# A nanobody against a Nocardioides DUF402 protein

The target was a DUF402 domain-containing protein from Nocardioides, possibly a single domain of it.

Target sequence: MSKWGGGAHWEFEGVLLGSDTHGEWIGVPAGTLHVRPGARYVAEVDSVTVLSPTAWSLPTFHAPGIWCTVYVDIASPPRWDHEGEVPVLRSVDLDLDVIRGDTGRVWVDDEDEFAAHRVSLGYPADVVRAALAECQRVHHAVASGHPPYDGSAEGWLARVRGLSPR

Starting nanobody: QVQLQESGGGLVQAGGSLRLSCAASGNSDLTRHMGWYRQAPGKEREFVAAISYSGNTDYADSVKGRFTISRDNAKNTVYLQMNSLKPEDTAVYYCASGFNSYWGQGTQVTVSS

Backbone model:
Amino acid sequence: MSKWGGGAHWEFEGVLLGSDTHGEWIGVPAGTLHVRPGARYVAEVDSVTVLSPTAWSLPTFHAPGIWCTVYVDIASPPRWDHEGEVPVLRSVDLDLDVIRGDTGRVWVDDEDEFAAHRVSLGYPADVVRAALAECQRVHHAVASGHPPYDGSAEGWLARVRGLSPR
Amino acid sequence: QVQLQESGGGLVQAGGSLRLSCAASGNSDLTRHMGWYRQAPGKEREFVAAISYSGNTDYADSVKGRFTISRDNAKNTVYLQMNSLKPEDTAVYYCASGFNSYWGQGTQVTVSS
Repeated sequence: MSKWGGGAHWEFEGVLLGSDTHGEWIGVPAGTLHVRPGARYVAEVDSVTVLSPTAWSLPTFHAPGIWCTVYVDIASPPRWDHEGEVPVLRSVDLDLDVIRGDTGRVWVDDEDEFAAHRVSLGYPADVVRAALAECQRVHHAVASGHPPYDGSAEGWLARVRGLSPR
Repeated sequence: QVQLQESGGGLVQAGGSLRLSCAASGNSDLTRHMGWYRQAPGKEREFVAAISYSGNTDYADSVKGRFTISRDNAKNTVYLQMNSLKPEDTAVYYCASGFNSYWGQGTQVTVSS
């Protein structure tokens, strides 16, 4: 994942688990290393992310044990890049996040950052409209428990359990 | 990377107050989401409160209305104001950052009846 204008963001490996009507499901086992220039972390719990080539969001579902259960990045539709040795999924982070906390509370995060970056990084008007529309749609879907935010991701999380991180 | 240092714990009577601090040093990109957890002897670690860089907060039901999480981004420090303390709040309180990759050493809070 990168920032608009080509700035680097977090990189990590995932496991393609399969697909359903919501898209392709990528598993990220606990212990997977996440890196960017000058920073690294290792997530404590398993997660899965569902990818749709037309959606402006990247929903991630976390196993229990941390402060959130759902973390949805508002981002450009993901694209596969096959030029390297392994397939790489690329998307541009657009700042806004929709979060469901461990308690079930749902909120939109980083609205101030989005407002600043749309100017300083030069987001096109159509990108801004897509990001805001998707943020509103996802916020409602997460808050109302609409699929895939209805607990159906648990099956995908179960497939990740026990996988070793690379 | 990041080091987290809790302070402010202690012994207090039921109904009293304490303010915990968690000072973070290192790469601020790793402290955008901060949280407090607690663990009493013989029990599993329990989520207490979380705060985003933007100031959005979330609280466990057992502390809602009594505890307030806040942050000072200039000091890279997160606070937990704990009011109306009960004996059941007795625990070691831990600060964590990001997706729980970095933890402080913990600070003891003891609430006597």

All structures and binding effects here were computed rather than measured. Residues are numbered sequentially along each chain, not by an antibody scheme.

The nanobody began across a largely strand-built surface. In CDR1, L30 lay against target W10, A39 and Y41, while D29 paired with target R36, and R32 with target D110 and E113. CDR2 hydrogen-bonded along the target from T103 to D110. CDR3 ran beside target residues 40–44 and reached the loop bearing I66 and W67.

## Variant 1

For this binder, D29→Y/S52→T/S101→G was predicted to help binding. In CDR2, T52 kept the serine's hydrogen bond to target D109 and added packing against target W67 and W107, plausibly through its extra methyl. Y29 traded the salt bridge with target R36 for packing, and G101 gave up a hydrogen bond to the target's V42 backbone. No substitution could take sole credit, and all three entered the parent sequence.

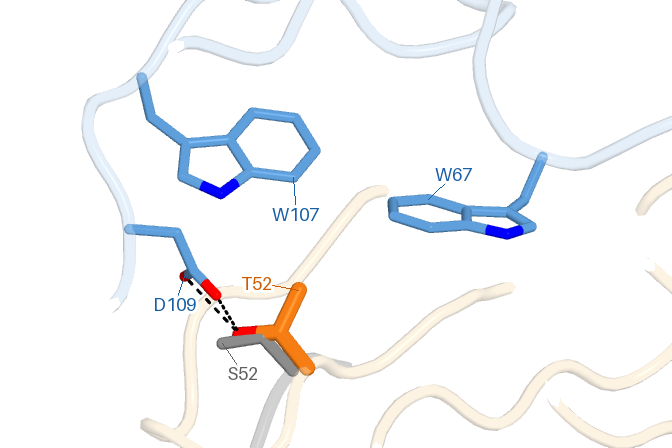
S52→T beside target W67, W107 and D109, with the old side chain gray, the new one orange and target residues blue. Dashes in these pictures mark polar contacts in a single prediction; the description keeps to bonds found in a majority of the models.

## Variant 2

It seemed from the modelling that T52→S/N100→S/G101→S, placed in the parent sequence, was very unfavorable to binding. No reliable pose emerged. The substitutions removed T52's methyl and the CDR3 amide that bonded to target E44, but their effects could not be separated.

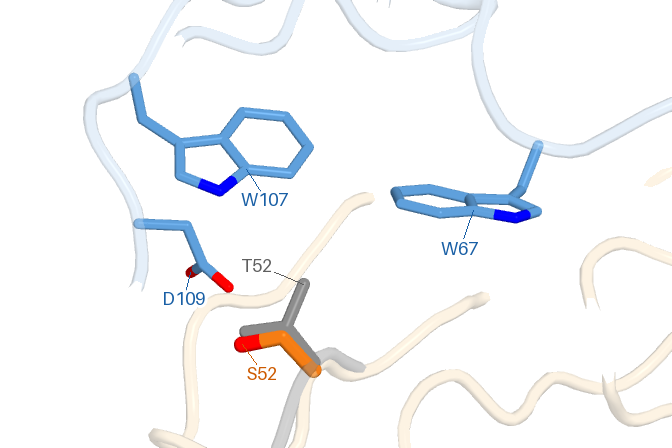
T52→S laid onto the earlier pose, near target W67, W107 and D109.

## Variant 3

Carrying G101→S alone, the binder fell far below the parent sequence in predicted binding. The serine regained its hydrogen bond to the target's V42 backbone, yet binder Q1 lost target R40 and binder L30 lost target A39. In this version of CDR3, accommodating serine may have disturbed the fit elsewhere.

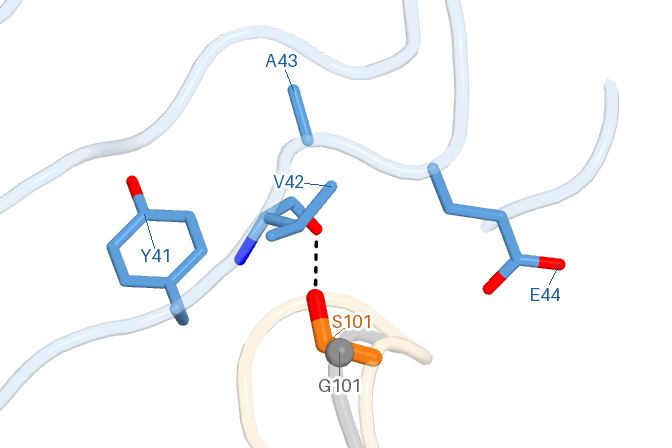
G101→S alongside target Y41, V42, A43 and E44.

## Variant 4

F99→V, in CDR3, was predicted to hinder binding. The phenylalanine had rested against target Y41, H62 and Y71. Valine kept Y41 and the backbone bond to target E44 and picked up I66, but lost H62 and Y71, probably for lack of reach. Salt bridges from binder R32 to target D110 and binder R45 to target E44 also went.

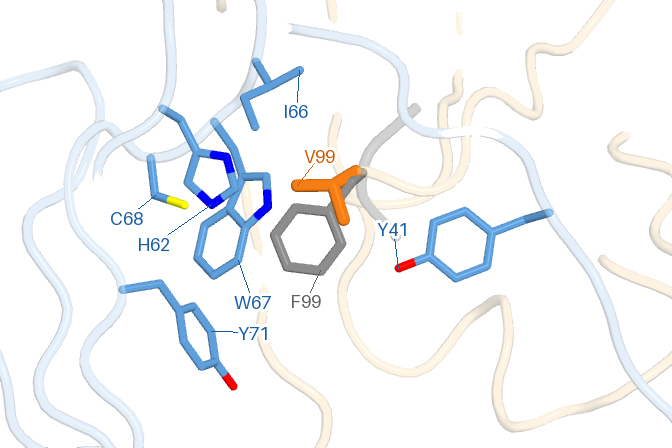
F99→V among target Y41, H62, I66, W67 and Y71.

## Variant 5

N27→L/S54→Y/F99→V appeared strongly unfavorable to computed binding, and the binder could not be placed with confidence. Besides losing the ring at 99, it replaced two small hydrogen-bonding residues with bulkier ones: N27 had bonded to the target's G38 backbone, and S54 to target D109.

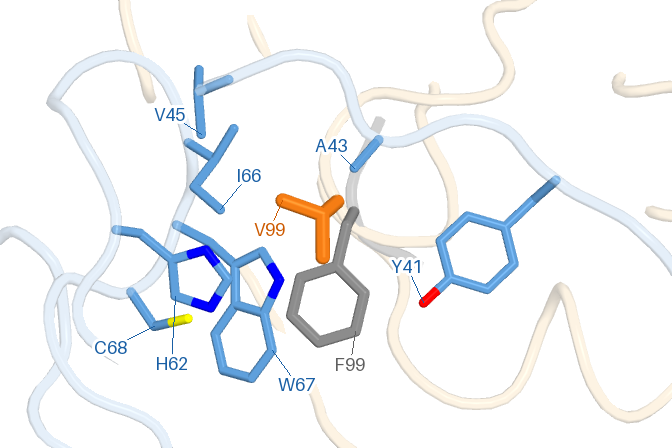
F99→V superposed on the earlier pose, near target Y41, H62, I66 and W67.

## Variant 6

With N100→S, the binder roughly matched the parent sequence in predicted binding. The asparagine had touched target E44 and I66, whereas serine lay against target Y41. Binder W103 took over hydrogen bonding to E44 and F99 gained packing, perhaps offsetting contacts lost by Q1 and R32. The parent sequence was retained.

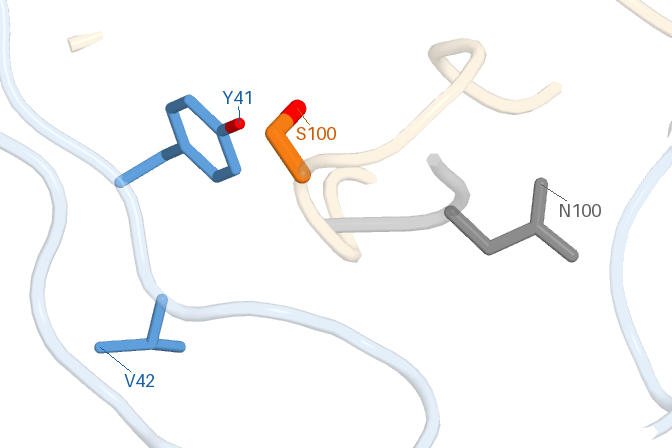
N100→S near target Y41 and V42, with the old binder laid onto the new pose.

## Variant 7

Y29→D was predicted to be binding-neutral. Packing against target R36 gave way to the original salt bridge, so either a ring or a carboxylate seemed to suit this arginine. Y29 stayed, though it was unlikely to have driven the gain in variant 1.

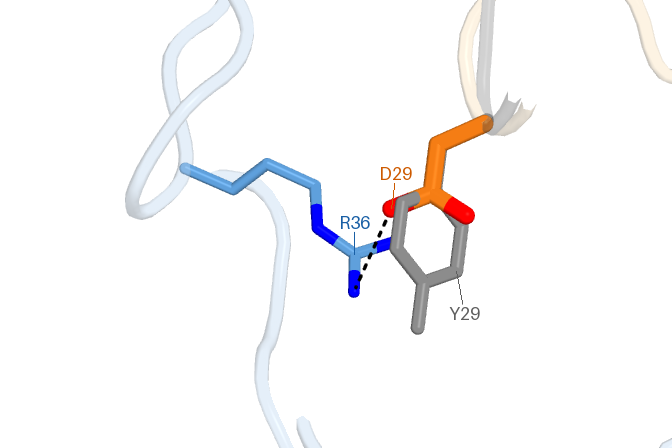
Y29→D next to target R36.

## Variant 8

In the parent sequence, L30→F/T52→A/S54→G looked highly unfavorable to modelled binding. There was no dependable pose to inspect. Both hydroxyls that had bonded to target D109 were gone, and a larger ring may have crowded target W10 and Y41.

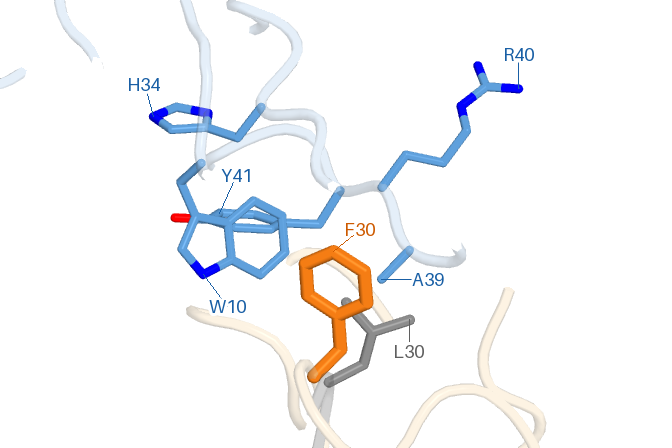
L30→F overlaid on the earlier pose, near target W10, A39 and Y41.

## Variant 9

The binder carrying A50→V/T52→R/Y59→E was predicted to underperform the parent sequence badly, and its placement was uncertain. Binder A50 and T52 had both sat against target W67, while Y59 only grazed target T103. Arginine might in principle pair with target D109, but I suspect there was too little room beside the tryptophans.

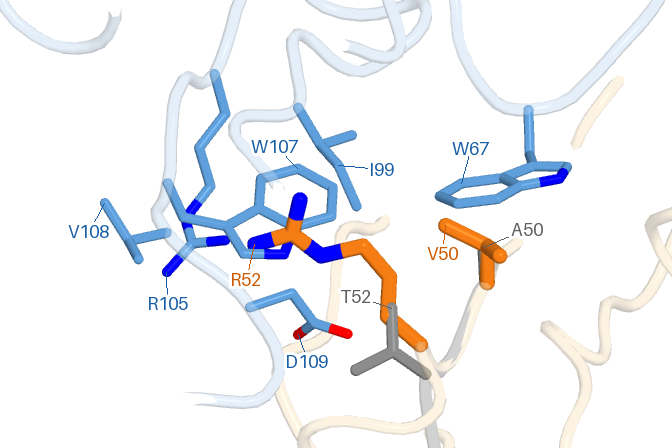
T52→R and A50→V laid onto the earlier pose, near target W67, W107 and D109.

## Variant 10

Y29→D/N100→S/G101→S was predicted to help binding. D29 paired with target R36, S100 lay against target Y41, and S101 made a backbone-to-backbone bond with target V42 while touching E44. Binder W103 also engaged E44, and binder F47 reached target D102. All three substitutions were carried forward.

Individually, two had been neutral and G101→S very damaging, so I infer that serine at 101 depended on its context, most plausibly the smaller neighbor at 100. Variant 2 had the same two serines, but with S52 and Y29, which hinted that T52 mattered without isolating it.

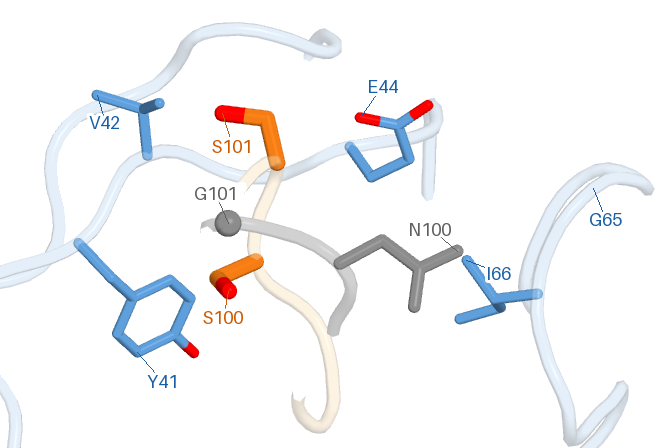
N100→S and G101→S beside target Y41, V42, E44 and I66.

## Variant 11

L30→I, placed in the new parent sequence, appeared favorable to computed binding. Both side chains contacted target W10 and Y41, and binder F99 actually lost its contact with Y41, so the contacts did not explain the gain. Isoleucine's branching may simply have fitted those rings better. I30 was kept.

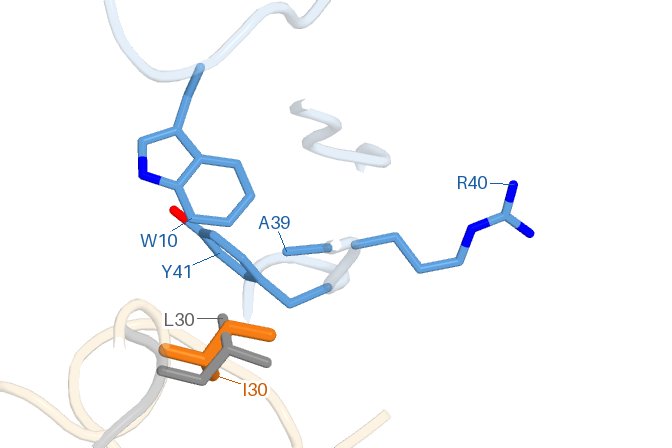
L30→I near target W10, A39, R40 and Y41.

## Variant 12

Carrying F99→V in this background, the binder underperformed the parent sequence in predicted binding. Valine held target H62 and gained Y41 and I66, but lost W67 and Y71, and binder G98 lost its backbone bond to W67. Target Y71 was also lost in variant 4, suggesting that the ring's reach mattered.

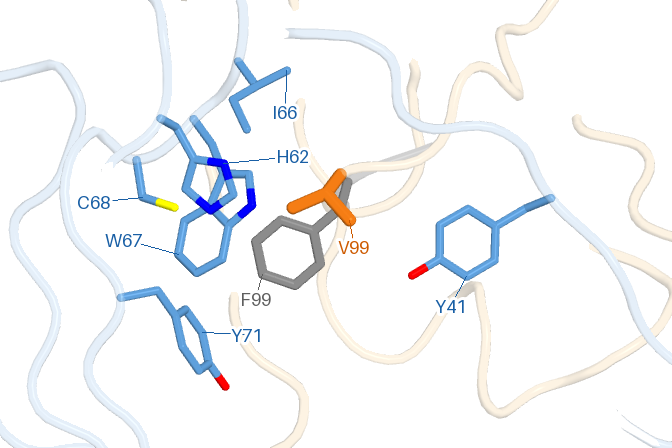
F99→V surrounded by target Y41, H62, I66, W67 and Y71.

## Variant 13

S54→G/S100→G/S101→D was predicted to hinder binding severely, leaving no trustworthy pose. Binder S101 had been hydrogen-bonding to target E44, so aspartate there would probably face repulsion. The glycines also removed side chains that had met target D109 and Y41, and may have loosened the loops.

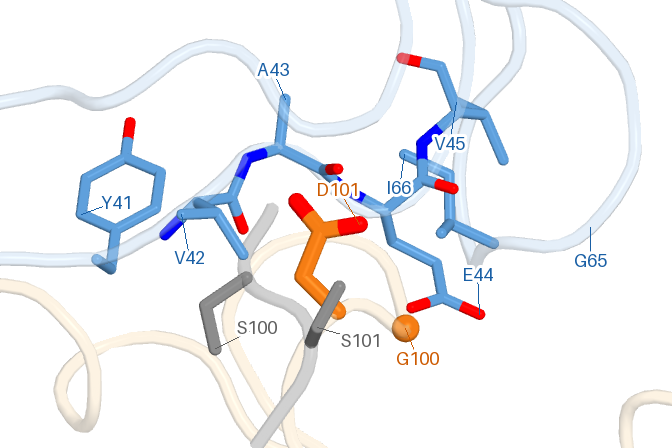
S101→D and S100→G superposed on the earlier pose, near target Y41, V42 and E44.

## Variant 14

The modelling suggested that D29→Y/I30→D/S101→L was very unfavorable to binding, and it did not settle on a pose. Tyrosine at 29 had been tolerated before, so the other two were likelier causes. D30 would put a charge against target W10 and Y41, and L101 had no hydroxyl for target E44.

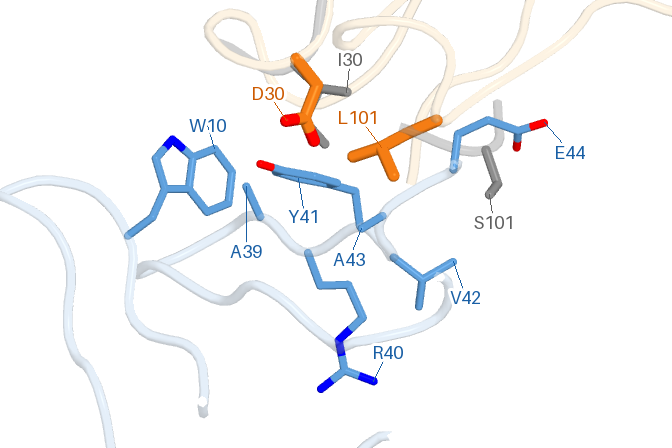
S101→L and I30→D overlaid on the earlier pose, near target W10, Y41, V42 and E44.

## Variant 15

With N27→Q/N56→D/Y59→D, the binder trailed far behind the parent sequence in predicted binding. In CDR2, D56 still lay against target W107, but the asparagine's hydrogen bond to target D109 became a close approach of like charges. Q27 gained a bond to the target's G38 backbone, D59 remained peripheral, and binder Y102 lost its bond to the target's R40 backbone. Repulsion at 56 was the likeliest cause, though it was not tested alone.

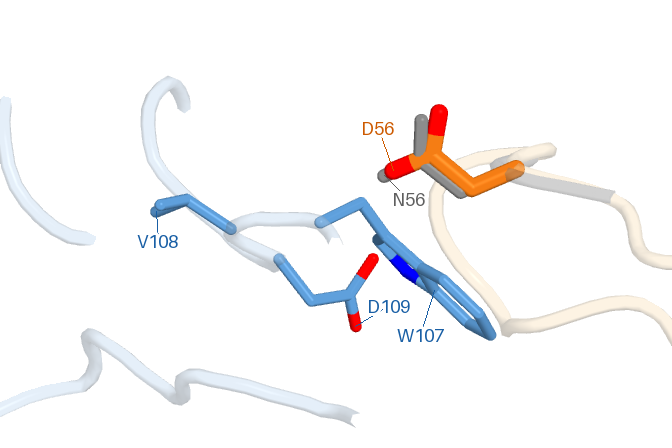
N56→D beside target W107, V108 and D109.

## Variant 16

R32→G/S54→N/D58→Y was predicted to hinder binding greatly, and no convincing pose was found. Glycine removed the salt bridge to target E113, and asparagine lengthened a side chain that bonded to target D109. Tyrosine replaced a compact acid nestled among target T103, R105 and W107. Any of these could have contributed.

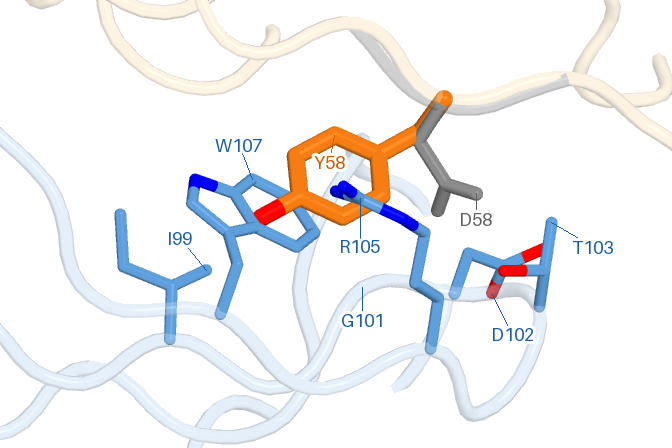
D58→Y laid onto the earlier pose, near target T103, R105 and W107.

## What this target wants

Variant 11 was the best design overall. It differed from the start by L30→I/S52→T/N100→S and had far better predicted binding, with a confidently modelled interface.

Final nanobody: QVQLQESGGGLVQAGGSLRLSCAASGNSDITRHMGWYRQAPGKEREFVAAITYSGNTDYADSVKGRFTISRDNAKNTVYLQMNSLKPEDTAVYYCASGFSSYWGQGTQVTVSS

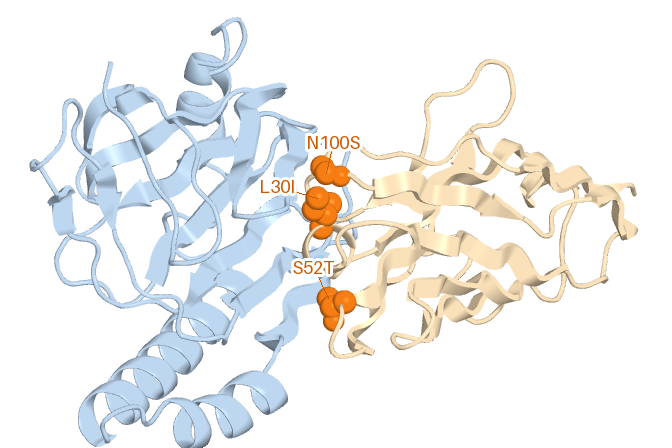
The whole final complex, with the target pale blue, the binder pale orange and side chains differing from the start as orange spheres.

The predictions favored fitted packing against the target's aromatic residues. At binder position 30, isoleucine was preferred to leucine against target W10 and Y41. At 99, phenylalanine was preferred to valine, reaching target H62, W67 and Y71. Threonine at 52 appeared to suit target W67 and W107 while bonding to D109, although it was never changed alone.

Around the target's acids, the favored designs used small, neutral hydrogen-bond donors: binder T52, S54 and N56 for D109, and binder S101 for E44. S101 was favored only in combination, alongside S100. These designs also kept binder R32 at target E113 and binder D58 beside target R105, while position 29 accepted aspartate or tyrosine against target R36.

The predictions argued against shrinking F99 to valine or pairing S101 with N100. Less certainly, since these substitutions came in groups, they disfavored acids facing target D109 or E44, a charge at 30, and bulkier residues or lost hydroxyls at 52 and 54.